The target was the bacterial iron-binding protein IscA: MAISLTESAADRVREYLDRRGAGVGLRLGVKKTGCSGFAYVINYADDVCPDDVVFEHRAVKIVVDKGSLPLIDGTEVDFVRQGLNEAFKFRNPNVKGECGCGESFNV

The starting binder was a 113-residue nanobody: QVQLVESGGGLVQPGRSLRLSCAASGYTFSYNDMAWYRQAPGKQRELVASISDYGKTYYADSVKGRFTISRDNGKNTVYLQMNSLKPEDTAVYYCNVELLGYWGQGTQVTVSS

Residues were numbered sequentially along each chain, not by an antibody scheme. All structures and binding effects, however plausible, were computed rather than measured.

The site centered on the target strand carrying V41, I42, N43 and Y44. In the binder's CDR1, Y31, N32 and D33 hydrogen-bonded along this strand, and D33 also formed a salt bridge with target R20. In CDR3, E98 met target Y44, L99 sat among target Y16, N43, Y44 and F88, and L100 rested on target I42. Binder Y54 in CDR2 and Y102 in CDR3 hydrogen-bonded to target D46 and E103, respectively. This design was the first reference, and each variant was made from the best design so far.

When F29->I was made in the binder, predicted binding stayed about level. Neither side chain at this CDR1 position had a lasting contact with the target. A hydrogen bond from binder D33 to target N43 disappeared at no evident cost, and the reference was kept.

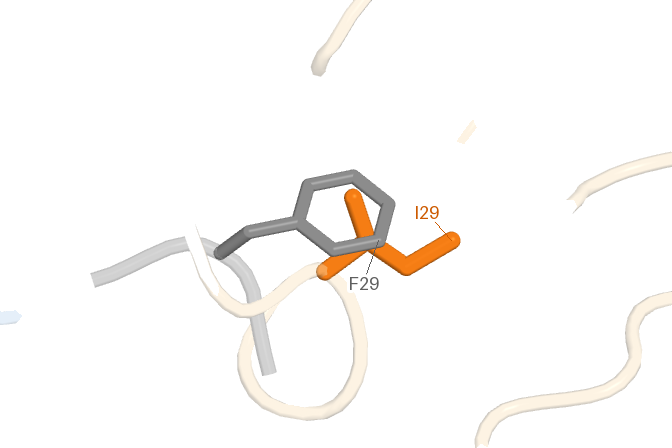
Binder F29->I is shown with the old side chain gray and the new one orange; target residues, blue in close-ups, are too distant to appear here. Throughout, dashed lines are the polar contacts of just the one model drawn; the description keeps to bonds found in a majority of the models.

Binding was assessed for Y31->D + E98->Y + Y102->R, and the variant was predicted to bind less strongly than the reference. Binder Y31 had lain against target K31 and V41, while E98 and Y102 had hydrogen-bonded to target Y44 and E103. The variant could not be placed reliably on the target, so its contacts were unknown and no single substitution could be blamed.

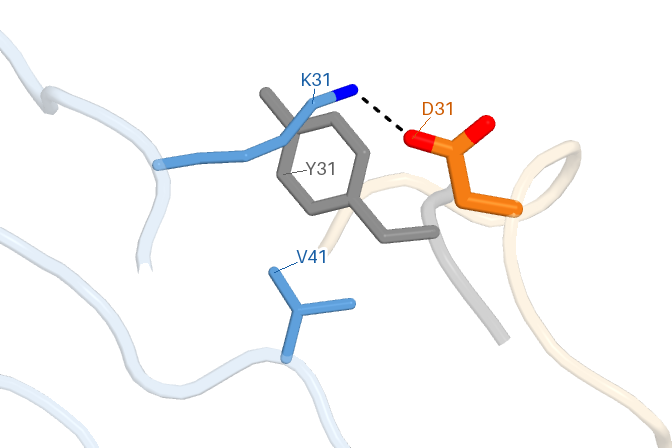
Binder Y31->D is shown with target K31 and V41.

The T28->G + Y31->D + Y54->N variant, built from the reference, was predicted to be neither clearly stronger nor weaker. Binder D31 exchanged the ring's packing for a salt bridge with target K31 and kept the backbone hydrogen bond to target N43. Binder N54 lacked the bond to target D46, binder D33 lost one to N43, and position 28 remained out of contact. The new charge pair may have offset these losses, or they may have mattered little.

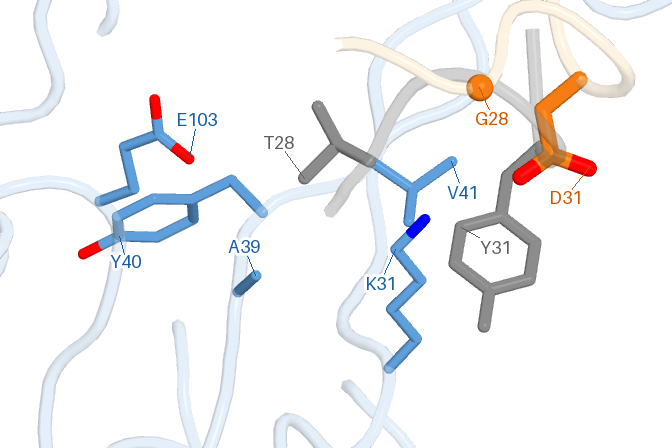
Binder Y31->D and T28->G are shown with target K31, A39, Y40, V41 and E103.

L99->M was tried, and modelled binding dropped. The binder's leucine had nestled among target Y16, N43, Y44 and F88, whereas methionine yielded no dependable complex. Since both are hydrophobic, this largely aromatic pocket appeared sensitive to shape, and a flexible, unbranched chain may have fitted it poorly.

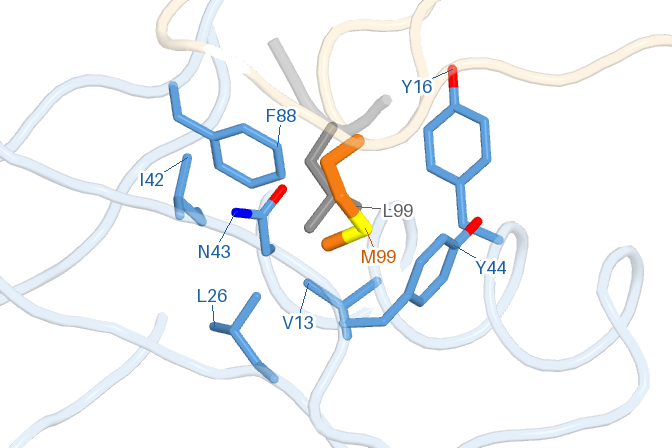
Binder L99->M is shown with target residues including Y16, L26, Y44 and F88.

When Y54->D + L100->M + Y102->L was introduced, predicted binding went down. The substitutions removed the binder hydroxyls that had bonded to target D46 and E103 and replaced the leucine lying on target I42. An aspartate near target D46 could have been repelled, but the binding geometry was too uncertain to support a specific cause.

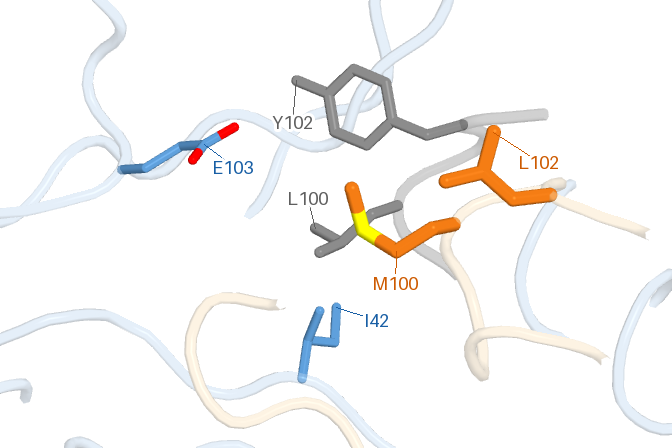
Binder L100->M and Y102->L are shown with target I42 and E103.

On assessment, the D33->H + E98->I + L100->K variant was computed to bind less strongly than the reference. It lacked the binder carboxylates that had engaged target R20 and Y44, and it put a charge where leucine had covered the nonpolar target I42. Any of these changes could have been costly, and no trustworthy arrangement emerged to distinguish them. The starting design remained the reference.

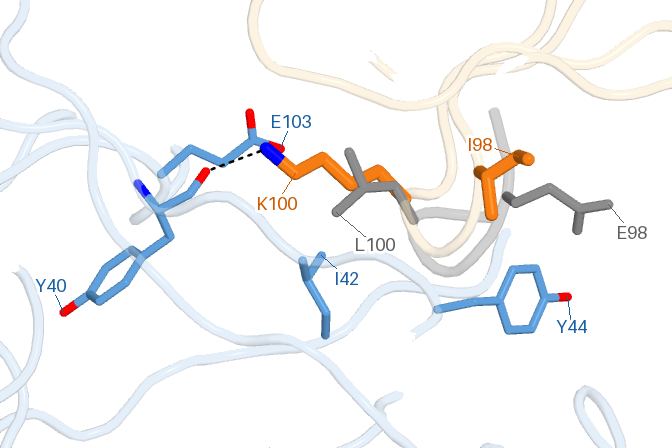
Binder L100->K and E98->I are shown with target Y40, I42, Y44 and E103.

The N32->H + D53->Y + L99->F variant was built from the reference and was predicted to be by far the stronger binder. Binder F99 kept the leucine's partners and also reached target L26 and I42, suggesting that the larger ring filled the pocket more completely. Binder H32 lay against target V41, where asparagine had bonded to the backbone of I42, and binder Y53 only grazed target R27 and N43.

The binder also shifted on the target. Its D33 gained a hydrogen bond to the backbone of target Y44 but lost the R20 salt bridge, a bond to N43 and its packing against Y44. Although the contributions could not be separated, all three substitutions were carried forward in the new reference.

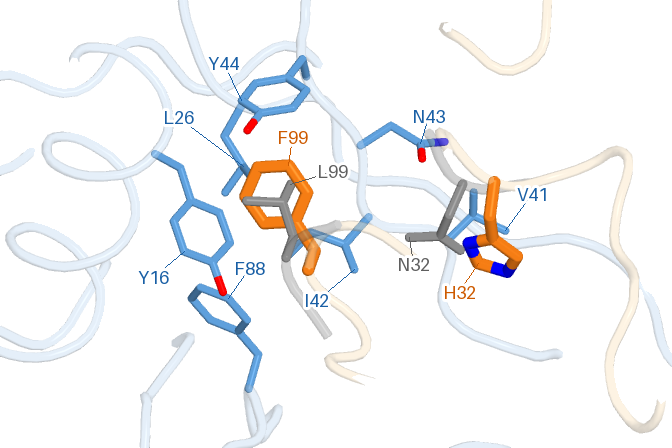
Binder L99->F and N32->H are shown with target Y16, L26, V41 to Y44, and F88.

T57->G was tried, and modelled binding rose. Neither threonine nor glycine at this CDR2 position engaged the target consistently, so the contacts did not explain the gain. Glycine permits backbone angles that threonine disfavors, which may have eased the placement of neighboring binder Y58. The variant became the reference.

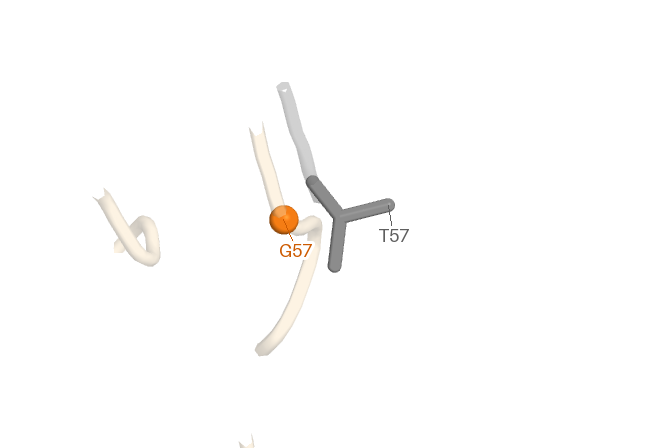
Binder T57->G is shown, with no target residue near enough to be drawn.

When Y58->K + Y102->N was made, predicted binding fell sharply. Binder Y58 had rested against target R20 and A22 while hydrogen-bonding to D46, but lysine merely brushed target D46 and D47. Binder N102 lost the tyrosine's packing and hydrogen bond with target E103. The binder also moved, and its CDR1 lost contact with target V41 and the bond to the Y44 backbone. One or both tyrosines therefore seemed to help hold its orientation.

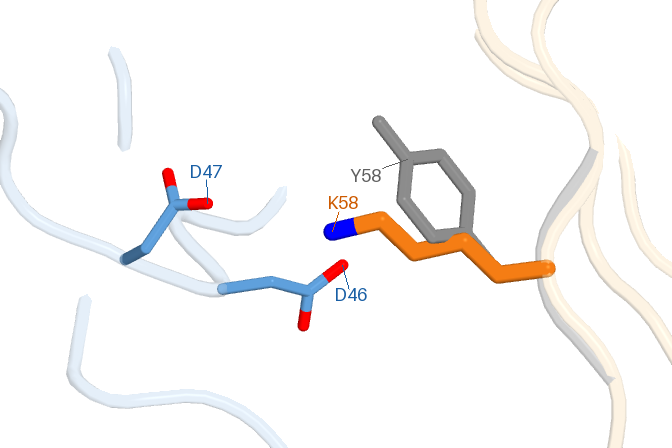
Binder Y58->K is shown with target D46 and D47, the old binder overlaid on the new pose.

Binding was next assessed for Y58->L, and the variant was predicted to bind far less strongly than the reference. Leucine touched target D46 but could not hydrogen-bond to it, and it no longer covered target R20 and A22. Binder framework residue Y37 also let go of target R19, and binder D33 lost its bond to the target Y44 backbone. This single substitution isolated the importance of Y58, probably because tyrosine offered both a broad ring and a hydroxyl for the carboxylate.

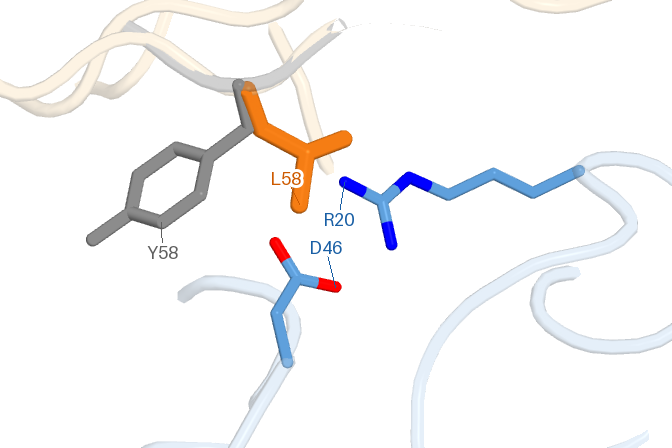
Binder Y58->L is shown with target R20 and D46, the old binder overlaid on the new pose.

Built from the same reference, G26->K + Y27->N + F99->L was predicted to be much the weaker binder. Binder positions 26 and 27 stayed clear of the target before and after. Restoring leucine at 99 removed the contact with target L26, and binder D33 again lost its bond to the target Y44 backbone. A less completely filled pocket was the likeliest explanation, although indirect effects of the CDR1 substitutions were not excluded.

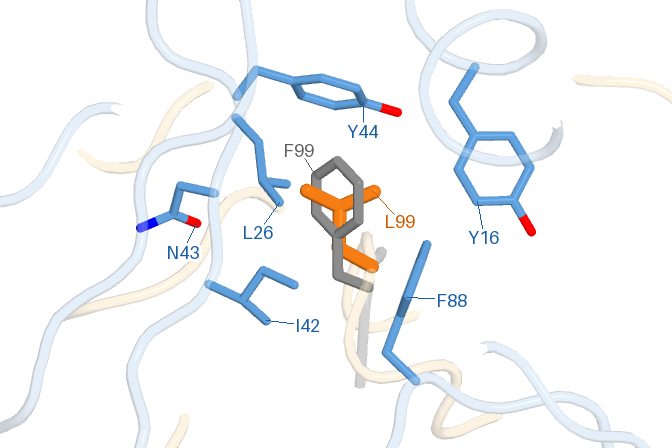
Binder F99->L is shown with target Y16, L26, I42, N43, Y44 and F88.

G26->L + Y31->F + Y54->L was tried, and modelled binding held roughly steady. Binder F31 preserved the packing against target K31 and V41 and the backbone bond to N43, none of which required a hydroxyl. Binder L54 gave up the bond to target D46, and binder L26 made no lasting contact. As with the earlier asparagine at 54, that bond appeared dispensable. The reference was unchanged.

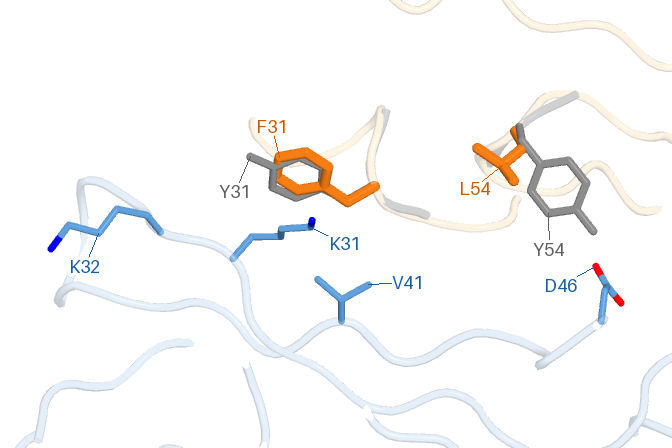
Binder Y31->F and Y54->L are shown with target K31, K32, V41 and D46.

When F29->I + L100->T was made, predicted binding went up. Binder I29 remained away from the target, and T100 gave up the leucine's contact with target I42, while binder H32 gained a hydrogen bond to target K31. The benefit thus seemed indirect, perhaps arising from an adjustment of the loops. F29->I alone had been neutral, but in an earlier reference, so the gain could not be assigned to L100->T. Both substitutions were carried forward.

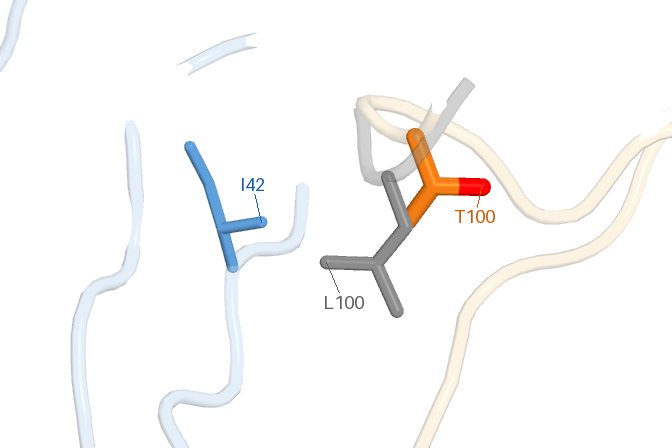
Binder L100->T is shown with target I42.

Assessed against this new reference, the Y53->Q variant was predicted to bind about as strongly. The binder's tyrosine had only skimmed target R27 and N43, and glutamine retained a marginal contact with N43. Neighboring binder Y54 lost its bond to target D46, again without evident penalty. An aromatic ring seemed unnecessary at 53, but the substitution was not adopted.

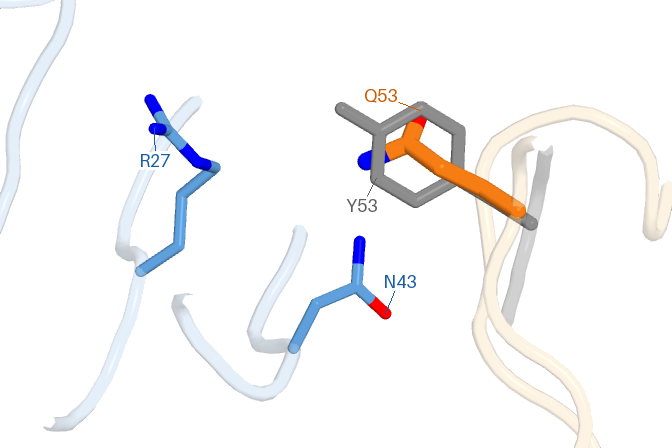
Binder Y53->Q is shown with target R27 and N43.

The Y31->Q + D33->H + E98->I variant was derived from the reference and was computed to be a far weaker binder. Binder Q31 kept its contacts with target K31 and N43 but lost V41. Binder H33 gained a hydrogen bond to target N43 and lost the one to the Y44 backbone, while binder I98 still lay against Y44. Elsewhere, the backbone of binder T28 bonded to target K31, and binder Y37 lost its bond to target R19. Both variants containing D33->H + E98->I had now fared poorly, which cast suspicion on the pair without isolating either member.

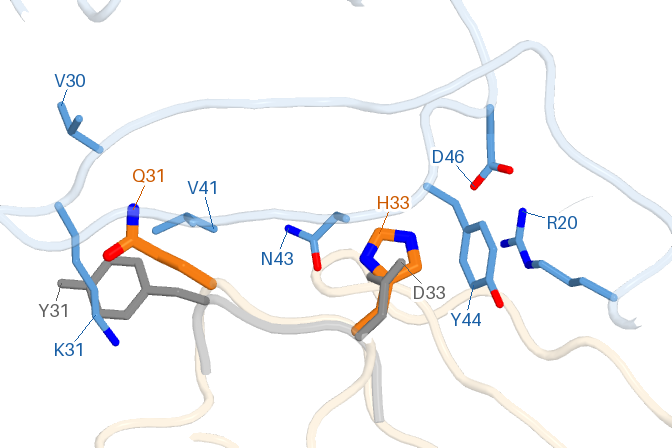
Binder D33->H and Y31->Q are shown with target residues including K31, V41, N43 and Y44.

F99->S was tried, and modelled binding dropped steeply. Serine hydrogen-bonded to target Y44 and still touched F88 but abandoned target Y16, L26, I42 and N43. Binder L47 and E98 picked up contacts with target Y16, while binder H32 and Y37 lost their bonds to target K31 and R19. The new contacts apparently could not compensate for removing a large ring from a hydrophobic pocket.

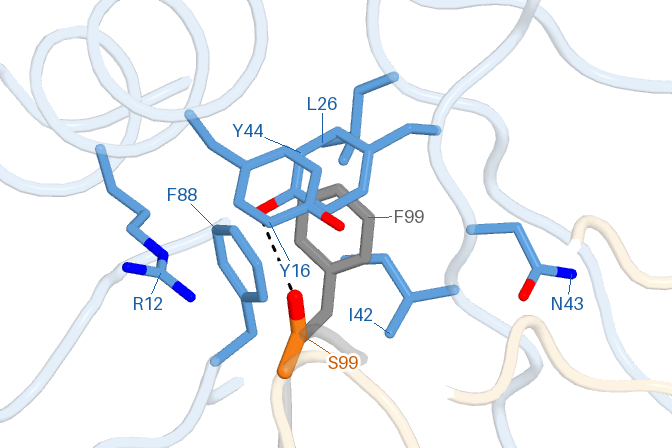
Binder F99->S is shown with target residues including Y16, L26, I42, Y44 and F88.

When F99->I was made, predicted binding went down, though less than with serine. Isoleucine reached the same target residues as phenylalanine, including L26, so reaching them was not sufficient. Binder H32 lost its bond to target K31, and binder Y102 no longer lay against target E103. A flat ring probably matched the aromatic walls better than a branched aliphatic chain, and the reference was retained.

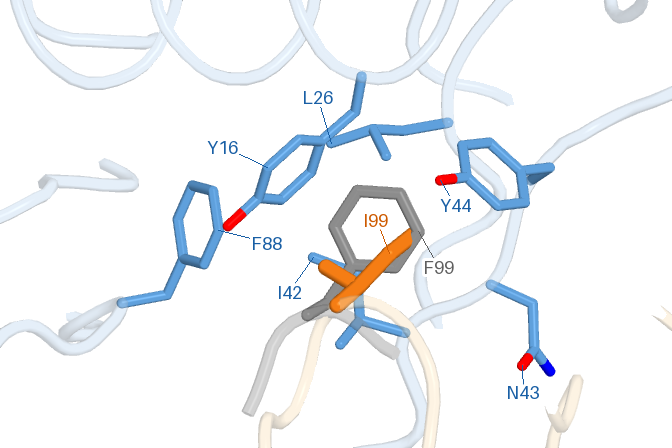
Binder F99->I is shown with target Y16, L26, I42, N43, Y44 and F88.

The best design overall carried F29->I + N32->H + D53->Y + T57->G + L99->F + L100->T. It was predicted to bind far better than the starting nanobody, with a confidently modelled interface. Its sequence was: QVQLVESGGGLVQPGRSLRLSCAASGYTISYHDMAWYRQAPGKQRELVASISYYGKGYYADSVKGRFTISRDNGKNTVYLQMNSLKPEDTAVYYCNVEFTGYWGQGTQVTVSS

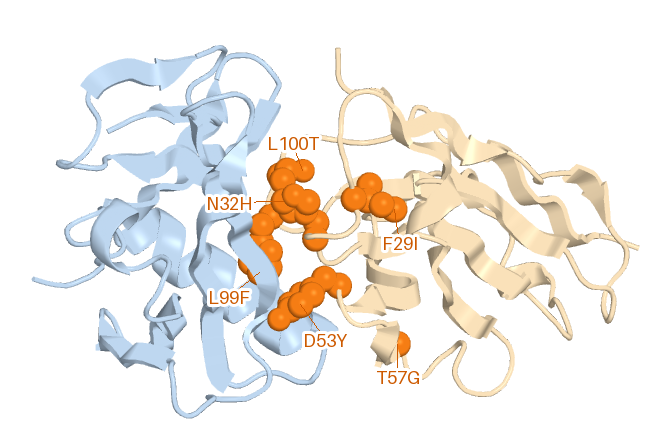
The final complex is shown with the target pale blue, the binder pale orange and the side chains that differ from the start as orange spheres.

Taken together, the predictions favored a binder that hydrogen-bonded along the target strand and anchored aromatic side chains beside it. The clearest preferences were for phenylalanine at binder position 99, in the pocket of target Y16, L26, I42, N43, Y44 and F88, and for tyrosine at binder position 58, spanning target R20, A22 and D46. In the favored CDR1, position 31 bonded to target N43 through its backbone and tolerated tyrosine, phenylalanine or, in the starting design, aspartate. Binder H32 met target K31 and V41, and binder D33 engaged target N43 and Y44. Binder E98 lay on target Y44, binder Y102 on target E103, and framework Y37 and L47 against the target helix bearing R19 and R20, although none of these was tested alone.

The predictions also favored glycine at binder position 57 and isoleucine at 29 together with threonine at 100, all without steady target contacts, and they left latitude at 53 and 54. They disfavored small polar or aliphatic side chains at 99, leucine at 58, and the combinations that replaced binder Y58, Y102, or D33 and E98.